Target, a hemerythrin-like metal-binding domain-containing protein from Gammaproteobacteria: MPLMDWSDAYQLGLPLMDDTHQEFVALVNKTHDANNADFKVLFTELLTHTQAHFDKENQLMVATKFPALGEHQAEHQRVINELKQFKQRVDKGMISFGRAYIKDRLPEWFALHTKTMDSALAVHLQRVNYSA

Starting antibody Fv, with heavy (HC) and light (LC) chains each numbered sequentially: VH: QVQLVQSGAEVRKPGASVTVSCKTSGYTFTKSIIVWVRQAPGQGLEWMGVIYVRVDSSYFAQKFKGRVTLTRDTSTSTVFMELSSLRSDDTAIYYCARENNSVTRKGYTRNLEFWGQGTLVTVSS VL: DIVMTQSPLSLPVTPGEAASISCRSSQSLLAIEGNNSLDWYLQKPGQSPQLLIYLVSNRHTGVPHRFSGSGSGTEFTLKISRVEAEDVGVYYCMQNKYPPTFGQGTKVEIK

The predicted pose of the binder on its target:
């Protein structure tokens, strides 16, 4: 069984965001299952994907004048900083710290963030009739 | 056991609207993601849009924005596709399909495993 | 939108011979986790489309082993090792990035 199951509760009804979230879940599962050699590479790919995803969401929030932009961007920055800190430990060979983060912290954060902050953004984008 | 049964053929004049229904069974309706695809005579498949039944939200290919509306009726487990301002080039078979939207060890999937039988809509003057 | 280009558009085959269908995308379909969001569908005469191959190379339940898929990035191939009469129809590739799009279709016929 994968570490994270994709749930219909995570679906926001906006394919652009849903596609990126599915990629995230797939990459988390792949990183969790990787041997130690591949884990380092996949953790870096996870950080890169997450940064790109957050940058795109931040651009959407700015372009559509999302009211909760500041709070959402602050949470994005907090998670990126956290990923960078754990990447540094993984790069030094402390793989178990990265594995614990992937297993215990990241899934809980994703579930809450998707159901709250990303849901609010998705509703906003639909309300303003956003078209990519 | 999953089944999608569509309403019957329709004939319309240009400028009118048409509604095609898609009744689902064999799956929890509120978890359904229903995609609409059309096929003009002798032509290929064209993705039109999607409705996420649980959240009642819809999204459309750019070509169809403003002309297509997707709705649901949970009491009958039915999704409806309405296409307005019909033109002769809207003559096509319209399919509903249930999207398999999941993440597995092989990756994430968004494939169309189950299809309705199709509904011919003819637009002629 | 990502444009999917199939080749050939018409493929007459002799029963028992192999067939190969190409699908090219205008943008890479390779996701960061290493998978490509590319599926194949078959529409037999007078029928609705049916799922054949998902995620490039995985056969859907009940699909014969003579069907195989391969490719990555922008280039994908569906092969039928020994074409049978029941394999006639139109084959479509479909990409599942935003928004999903189909190729034009490849009509396979017995000659």
């Amino acid at each position: 069984m994968p570490l994270m199951d994709w749930s219909d509760a995570y679906q926001l009804g906006l394919p652009l965001m849903d596609d990126t979230h599915q990629e995230f879940v797939a990459l988390v599962n792949k990183t969790h299952d990787a041997n130690n050699a591949d884990f380092k590479v996949l953790f870096t790919e996870l950080l890169t994907h997450t940064q790109a995803h957050f940058d795109k969401e931040n651009q959407l929030m700015v372009a559509t004048k999302f009211p909760a932009l500041g709070e959402h961007q602050a949470e994005h920055q907090r998670v990126i900083n956290e990923l960078k800190q754990f990447k540094q430990r993984v790069d030094k060979g402390m793989i178990s710290f990265g594995r614990a983060y992937i297993k215990d912290r990241l899934p809980e954060w994703f579930a809450l963030h998707t159901k709250t902050m990303d849901s609010a953004l998705a509703v906003h984008l639909q309300r303003v009739n956003y078209s990519a | 056991q999953v089944q999608l049964v569509q309403s019957g053929a329709e004939v319309r004049k240009p400028g009118a609207s048409v509604t095609v229904s898609c009744k689902t069974s064999g799956y929890t309706f509120t978890k359904s993601i229903i995609v609409w695809v059309r096929q003009a005579p002798g032509q290929g498949l064209e993705w039109m849009g999607v409705i996420y039944v649980r959240v009642d939200s819809s999204y459309f290919a750019q070509k169809f924005k403003g002309r297509v509306t997707l709705t649901r009726d949970t009491s009958t487990s039915t999704v409806f596709m309405e296409l307005s301002s019909l033109r002769s080039d809207d003559t096509a078979i319209y399919y509903c399909a249930r999207e398999n939207n999941s993440v597995t060890r092989k990756g994430y999937t968004r494939n169309l495993e189950f299809w309705g039988q199709g509904t011919l809509v003819t637009v002629s003057s | 939108d990502i444009v999917m280009t199939q080749s050939p558009l018409s493929l007459p085959v002799t029963p028992g011979e192999a067939a190969s269908i190409s699908c090219r995308s205008s943008q890479s379909l390779l996701a960061i986790e290493g998978n490509n969001s590319l599926d194949w569908y078959l529409q037999k005469p007078g029928q609705s489309p049916q799922l054949l191959i998902y995620l490039v190379s995985n056969r859907h339940t009940g699909v014969p082993h003579r069907f195989s898929g391969s490719g990555s990035g922008t280039e994908f191939t569906l092969k039928i090792s020994r074409v049978e009469a029941e394999d006639v129809g139109v084959y479509y590739c479909m990409q599942n990035k935003y928004p999903p799009t189909f190729g034009q279709g490849t009509k396979v016929e017995i000659k």

All structures and binding effects described here came from a computational model, and none was measured.

## Step 1

HC R54K, HC V103G and LC Y98T together sharply decreased predicted affinity. The variant could not be placed reliably on the target. In the starting baseline, HC R54 hydrogen-bonded to the backbone of target D8 and Q11, LC Y98 rested on target P15, and HC V103 sat against target W6, Q22, V25 and A26. Glycine probably left that mostly nonpolar patch uncovered, though any of the three substitutions may have contributed.

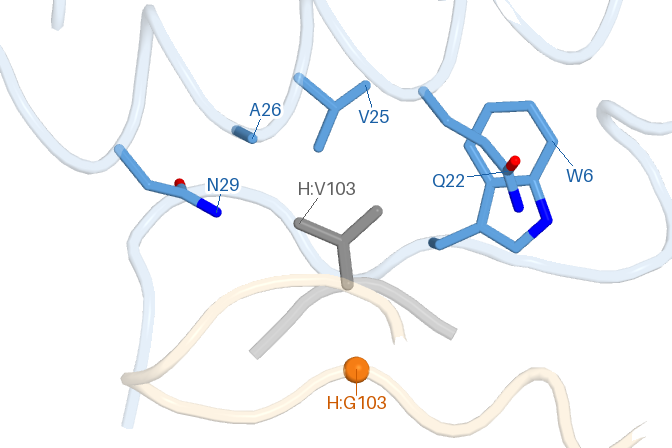
HC V103G overlaid on the baseline pose near target W6, Q22, V25 and A26, with the old residue gray, the new one orange and the target blue. Throughout, dashed lines are the polar contacts of just the one model drawn; the discussion ignores those that don't recur across predictions.

## Step 2

With HC Y52H and HC R105L, the modelled interaction got much weaker, and no dependable pose emerged. HC Y52 in CDR-H2 had covered target Q11 and G13, while HC R105 in CDR-H3 had bonded to the target M1 backbone and formed a salt bridge with target D33. Histidine offers a smaller ring and leucine no charge, but their effects could not be separated.

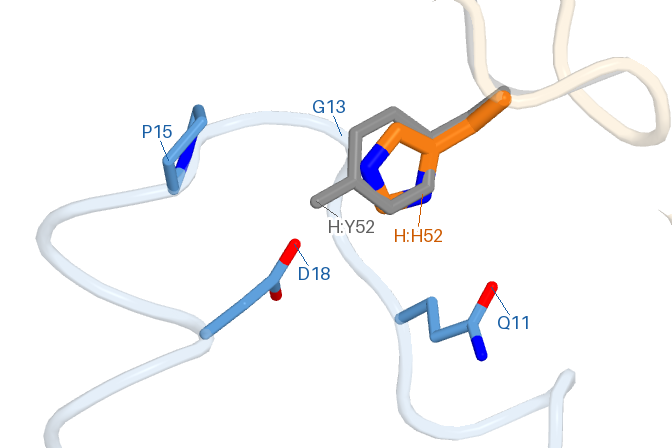
HC Y52H overlaid on the baseline pose, beside target Q11, G13, P15 and D18.

## Step 3

HC V55R, LC I32F and LC E33S increased predicted affinity, and all three entered the baseline. Where valine had only grazed the target, HC R55 lay against target L12 and hydrogen-bonded to its backbone. In CDR-L1, LC F32 kept target H49, traded target E45 for T48 and made a backbone hydrogen bond to target E23.

LC S33 preserved the contacts with target A26, L27 and K30 and added hydrogen bonds to target E23. Removing a negative charge beside that glutamate plausibly helped. Elsewhere, HC Y108 reached target A26 and HC R110 bonded to the target P15 backbone.

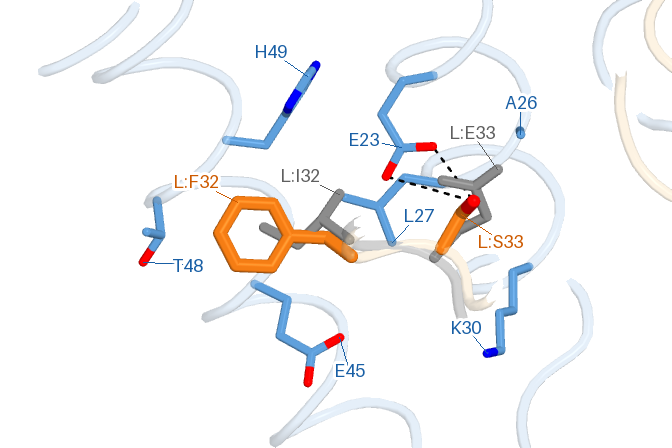
LC E33S and LC I32F among target E23, A26, L27, K30, T48 and H49.

## Step 4

The predicted effect of HC K31N with HC N101S was strongly negative. HC N31 in CDR-H1 gained a hydrogen bond to target D8 but lacked lysine's complementary charge. HC S101 in CDR-H3 still bonded to target W6 and Q22, although the backbone bond to W6 disappeared. Also lost were the bonds from HC R54 to target Q11 and HC R110 to target P15, and the LC F32 contact with target T48, suggesting a wider loosening.

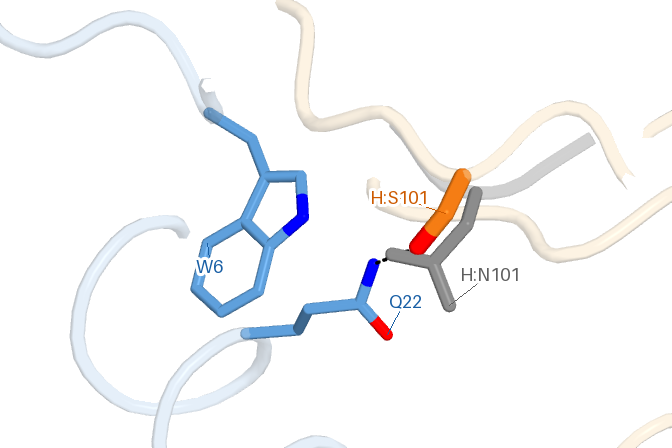
HC N101S beside target W6 and Q22.

## Step 5

Pairing HC K31N with LC A31G made the modelled interaction much weaker. LC position 31 hardly met target E23 as either residue. HC N31 again bonded to target D8, yet HC R54 and HC R110 lost the same backbone bonds, and HC Y108 left target A26. A new hydrogen bond was perhaps a poor exchange for a positive charge near the aspartate.

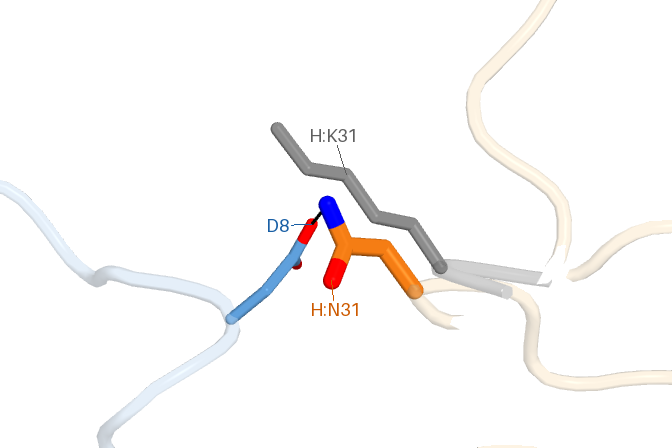
HC K31N next to target D8.

## Step 6

HC N101S plus LC A31G decreased predicted affinity. The serine held target Q22 but no longer bonded to target W6, the glycine stayed peripheral, and HC R110 lost its bond to target P15. This was the mildest loss among the three overlapping pairs, which pointed to HC K31N as the costliest member, although it was never tested alone.

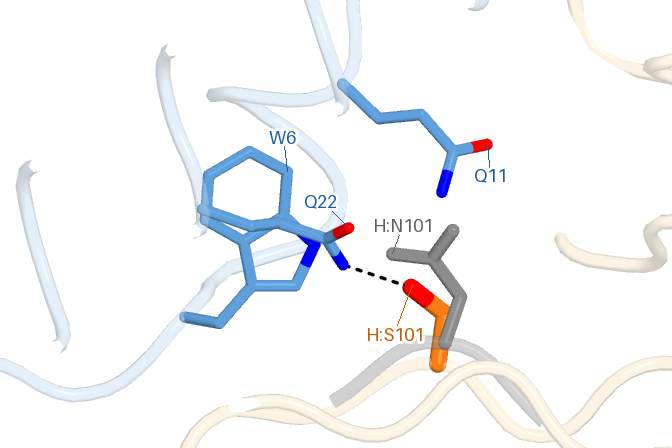
HC N101S with target W6, Q11 and Q22.

## Step 7

After HC Y59I, HC R110M and LC F32S, predicted affinity decreased steeply. The model found no convincing pose, leaving only the old contacts as clues. HC Y59 had spanned target G13, L14 and P15, HC R110 had formed a salt bridge with target D19, and LC F32 had leaned on target T48 and H49. Losing two aromatic rings and a charge probably undermined several parts of the interface at once.

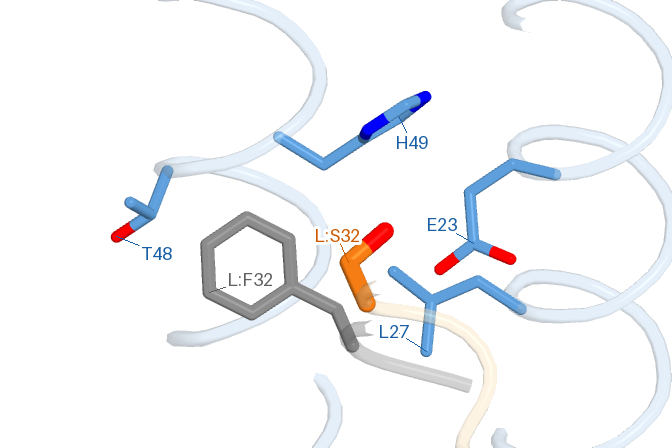
LC F32S overlaid on the baseline pose, near target E23, L27, T48 and H49.

## Step 8

HC R105M and HC Y108P made the modelled interaction stronger, and both were carried forward. HC M105 gave up the bonds to target M1 and D33 and had no consistent partner. HC P108 stayed against target Q22 and A26 but lacked tyrosine's hydrogen bond to target E23. Contacts from HC N101 to target W6, HC R110 to target P15 and LC Y98 to target L16 also lapsed.

These losses did not explain the gain. Proline restricts the backbone and may have favored a suitable CDR-H3 shape, but its contribution was not isolated.

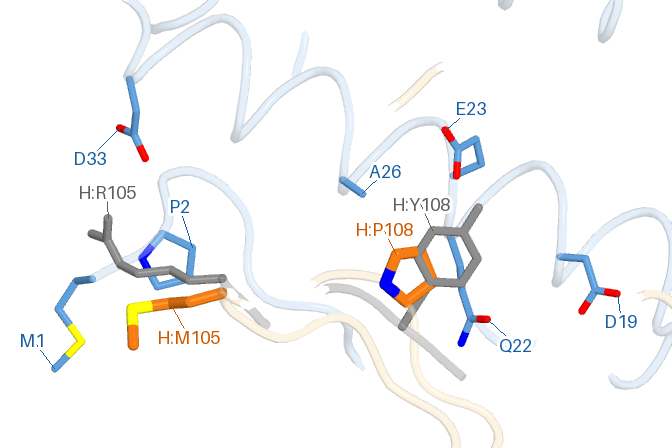
HC Y108P and HC R105M with target M1, P2, Q22, E23, A26 and D33.

## Step 9

HC R54D, HC N101F and HC V103I had a large negative predicted effect, and the binding pose became uncertain. Aspartate replaced an arginine that bonded to the target Q11 backbone, putting an acid near target D8. Phenylalanine could not reproduce asparagine's hydrogen bond to target Q22, and isoleucine may have crowded valine's site at target W6, V25 and A26.

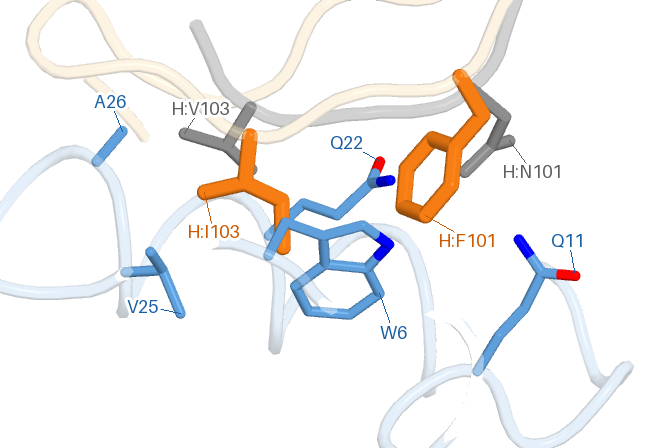
HC V103I and HC N101F overlaid on the baseline pose, by target W6, Q11, Q22, V25 and A26.

## Step 10

Combining HC K31N, HC P108F and LC S33D greatly decreased predicted affinity and left no trustworthy pose. In this baseline HC K31 formed a salt bridge with target D8, which asparagine could not retain. Phenylalanine added bulk where proline had met target Q22 and A26, and aspartate brought a like charge to serine's place beside target E23.

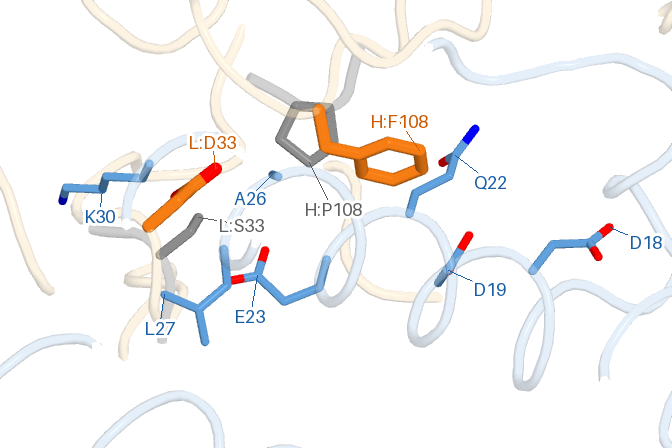
LC S33D and HC P108F overlaid on the baseline pose, near target D19, Q22, E23, A26, L27 and K30.

## Step 11

With just HC P108F and LC S33D, the modelled interaction was again much weaker than the baseline, so a large loss did not require HC K31N. HC F108 lay on target D19, Q22 and E23 but left A26. LC D33 lost the hydrogen bonds to target E23 and K30 and the contact with target L27, while LC F32 slipped off target T48. Repulsion from target E23 was a likely factor, consistent with the gain when LC E33 was replaced in step 3.

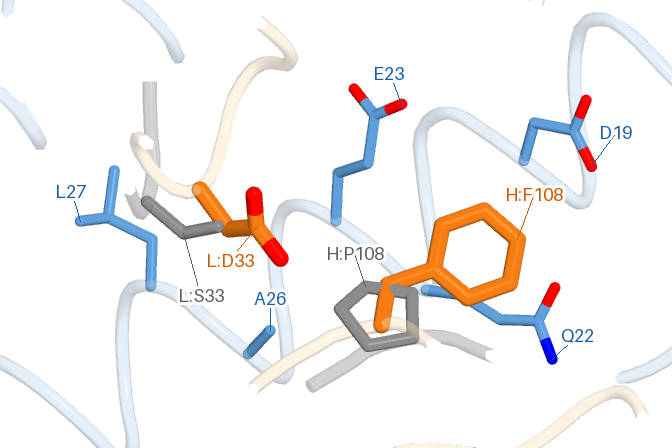
LC S33D and HC P108F against target D19, Q22, E23, A26 and L27.

## Step 12

For HC R110K with LC A31G, the predicted effect was positive, and the pair joined the baseline. Lysine kept the salt bridge to target D19 while dropping arginine's packing there and its hydrogen bond to target Q22. LC G31 remained at the fringe of target E23, and LC F32 lost target T48.

No new contact accounted for the improvement. The glycine's presence here did suggest that its partners had driven the losses in steps 5 and 6, though the baseline had since changed.

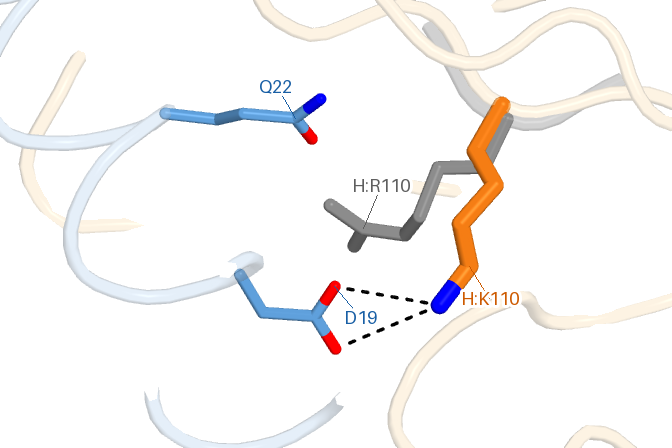
HC R110K beside target D19 and Q22.

## Step 13

HC N101S, HC P108Y and LC K97R produced a large decrease in predicted affinity. HC S101 kept the bond to target Q22, and LC position 97 in CDR-L3 had no lasting contact before or after. The restored HC Y108 hydrogen-bonded to target D19 and Q22 but abandoned proline's contacts with target E23 and A26. LC S33 lost a bond to target E23, although LC F32 regained target T48. The result fitted a preference for proline over aromatic residues at HC 108.

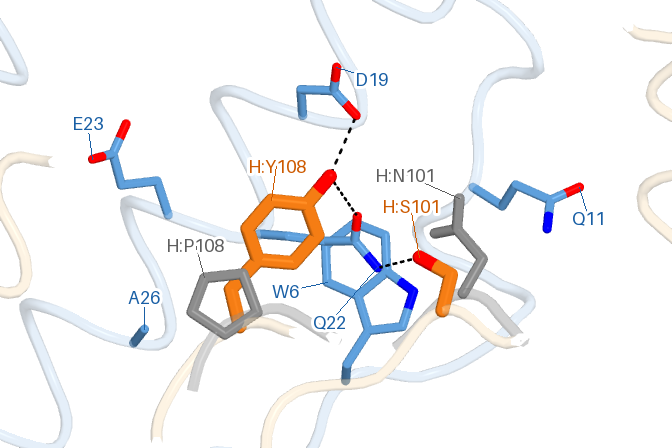
HC P108Y and HC N101S among target W6, D19, Q22, E23 and A26.

## Step 14

On introducing HC Y52H, HC R55Y and HC S102G, the modelled interaction got weaker. HC H52 touched only target G13, whereas tyrosine had also covered Q11 and P15. HC Y55 lay along target Q11 to G13 and bonded to the Q11 backbone, but forfeited arginine's hydrogen bonds to target L12, S119 and Q126. HC position 102 stayed marginal, and target Q11 exchanged its contact with HC I33 for a bond to HC N101. The two CDR-H2 substitutions seemed the likelier cause.

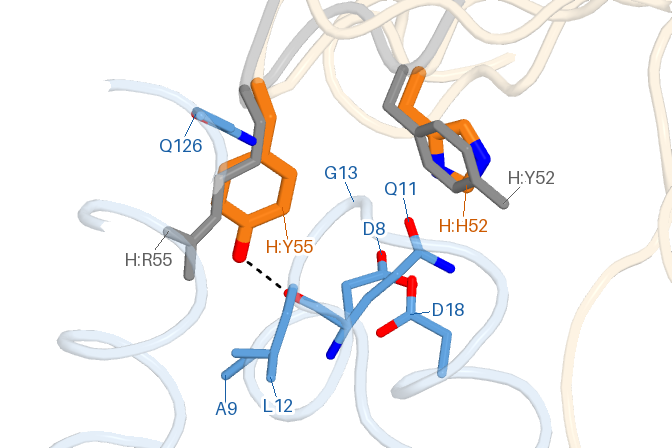
HC R55Y and HC Y52H near target Q11, L12, G13 and Q126.

## Step 15

HC Y52R and HC Y59L had a negative predicted effect. HC R52 hydrogen-bonded to target Q11 but packed only against G13. HC L59 retained target P15 while losing L14 and G13, including the backbone hydrogen bond. The salt bridge with target D8 passed from HC K31 to HC R54, and HC R55 lost its bond to target S119. The broad tyrosine rings apparently suited this target loop, where glycine leaves the backbone accessible.

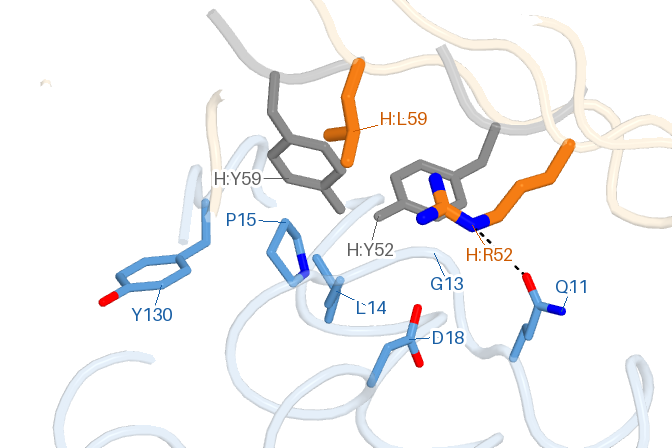
HC Y52R and HC Y59L around target Q11, G13, L14 and P15.

## Final design

The best design was the baseline from step 12, with a much stronger modelled interaction than the start. It carried HC V55R, R105M, Y108P and R110K, and LC A31G, I32F and E33S.

Final sequence: VH: QVQLVQSGAEVRKPGASVTVSCKTSGYTFTKSIIVWVRQAPGQGLEWMGVIYVRRDSSYFAQKFKGRVTLTRDTSTSTVFMELSSLRSDDTAIYYCARENNSVTMKGPTKNLEFWGQGTLVTVSS VL: DIVMTQSPLSLPVTPGEAASISCRSSQSLLGFSGNNSLDWYLQKPGQSPQLLIYLVSNRHTGVPHRFSGSGSGTEFTLKISRVEAEDVGVYYCMQNKYPPTFGQGTKVEIK

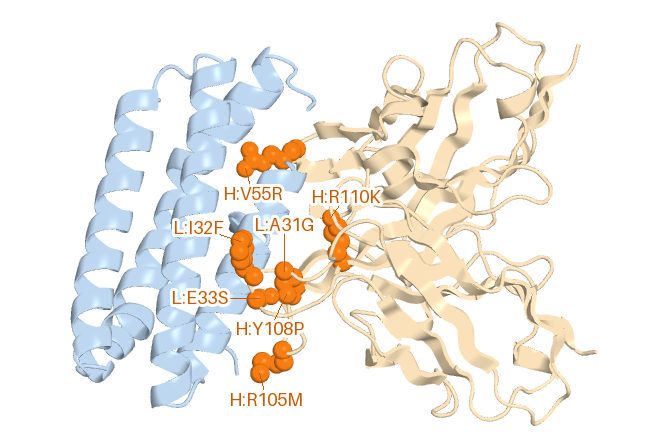
The final complex, with the target pale blue, the binder pale orange and side chains that differ from the start as orange spheres.

## What the predictions favored

Substitutions always came in groups, so these preferences are inferences. Along the target loop from Q11 to P15, the predictions favored tyrosines at HC 52 and 59 for broad packing, and arginines at HC 54 and 55 for hydrogen bonds to the target backbone. Positive side chains at HC 31 and 110 paired with target D8 and D19.

On the target helix from Q22 to K30, they favored compact residues: asparagine at HC 101 to bond with target Q22, valine at HC 103 for the nonpolar patch by target W6, proline at HC 108 over target A26, and a neutral serine at LC 33 to bond with target E23. Phenylalanine at LC 32 extended the interface to target H49. The salt bridge to target D33 was dispensable.

The predictions argued against acids near target D8 or E23, removing the charge at HC 31 or 110, aromatic residues at HC 108, and replacing the CDR-H2 tyrosines, HC N101 or HC V103. A new hydrogen bond was not in itself a reliable sign of higher predicted affinity.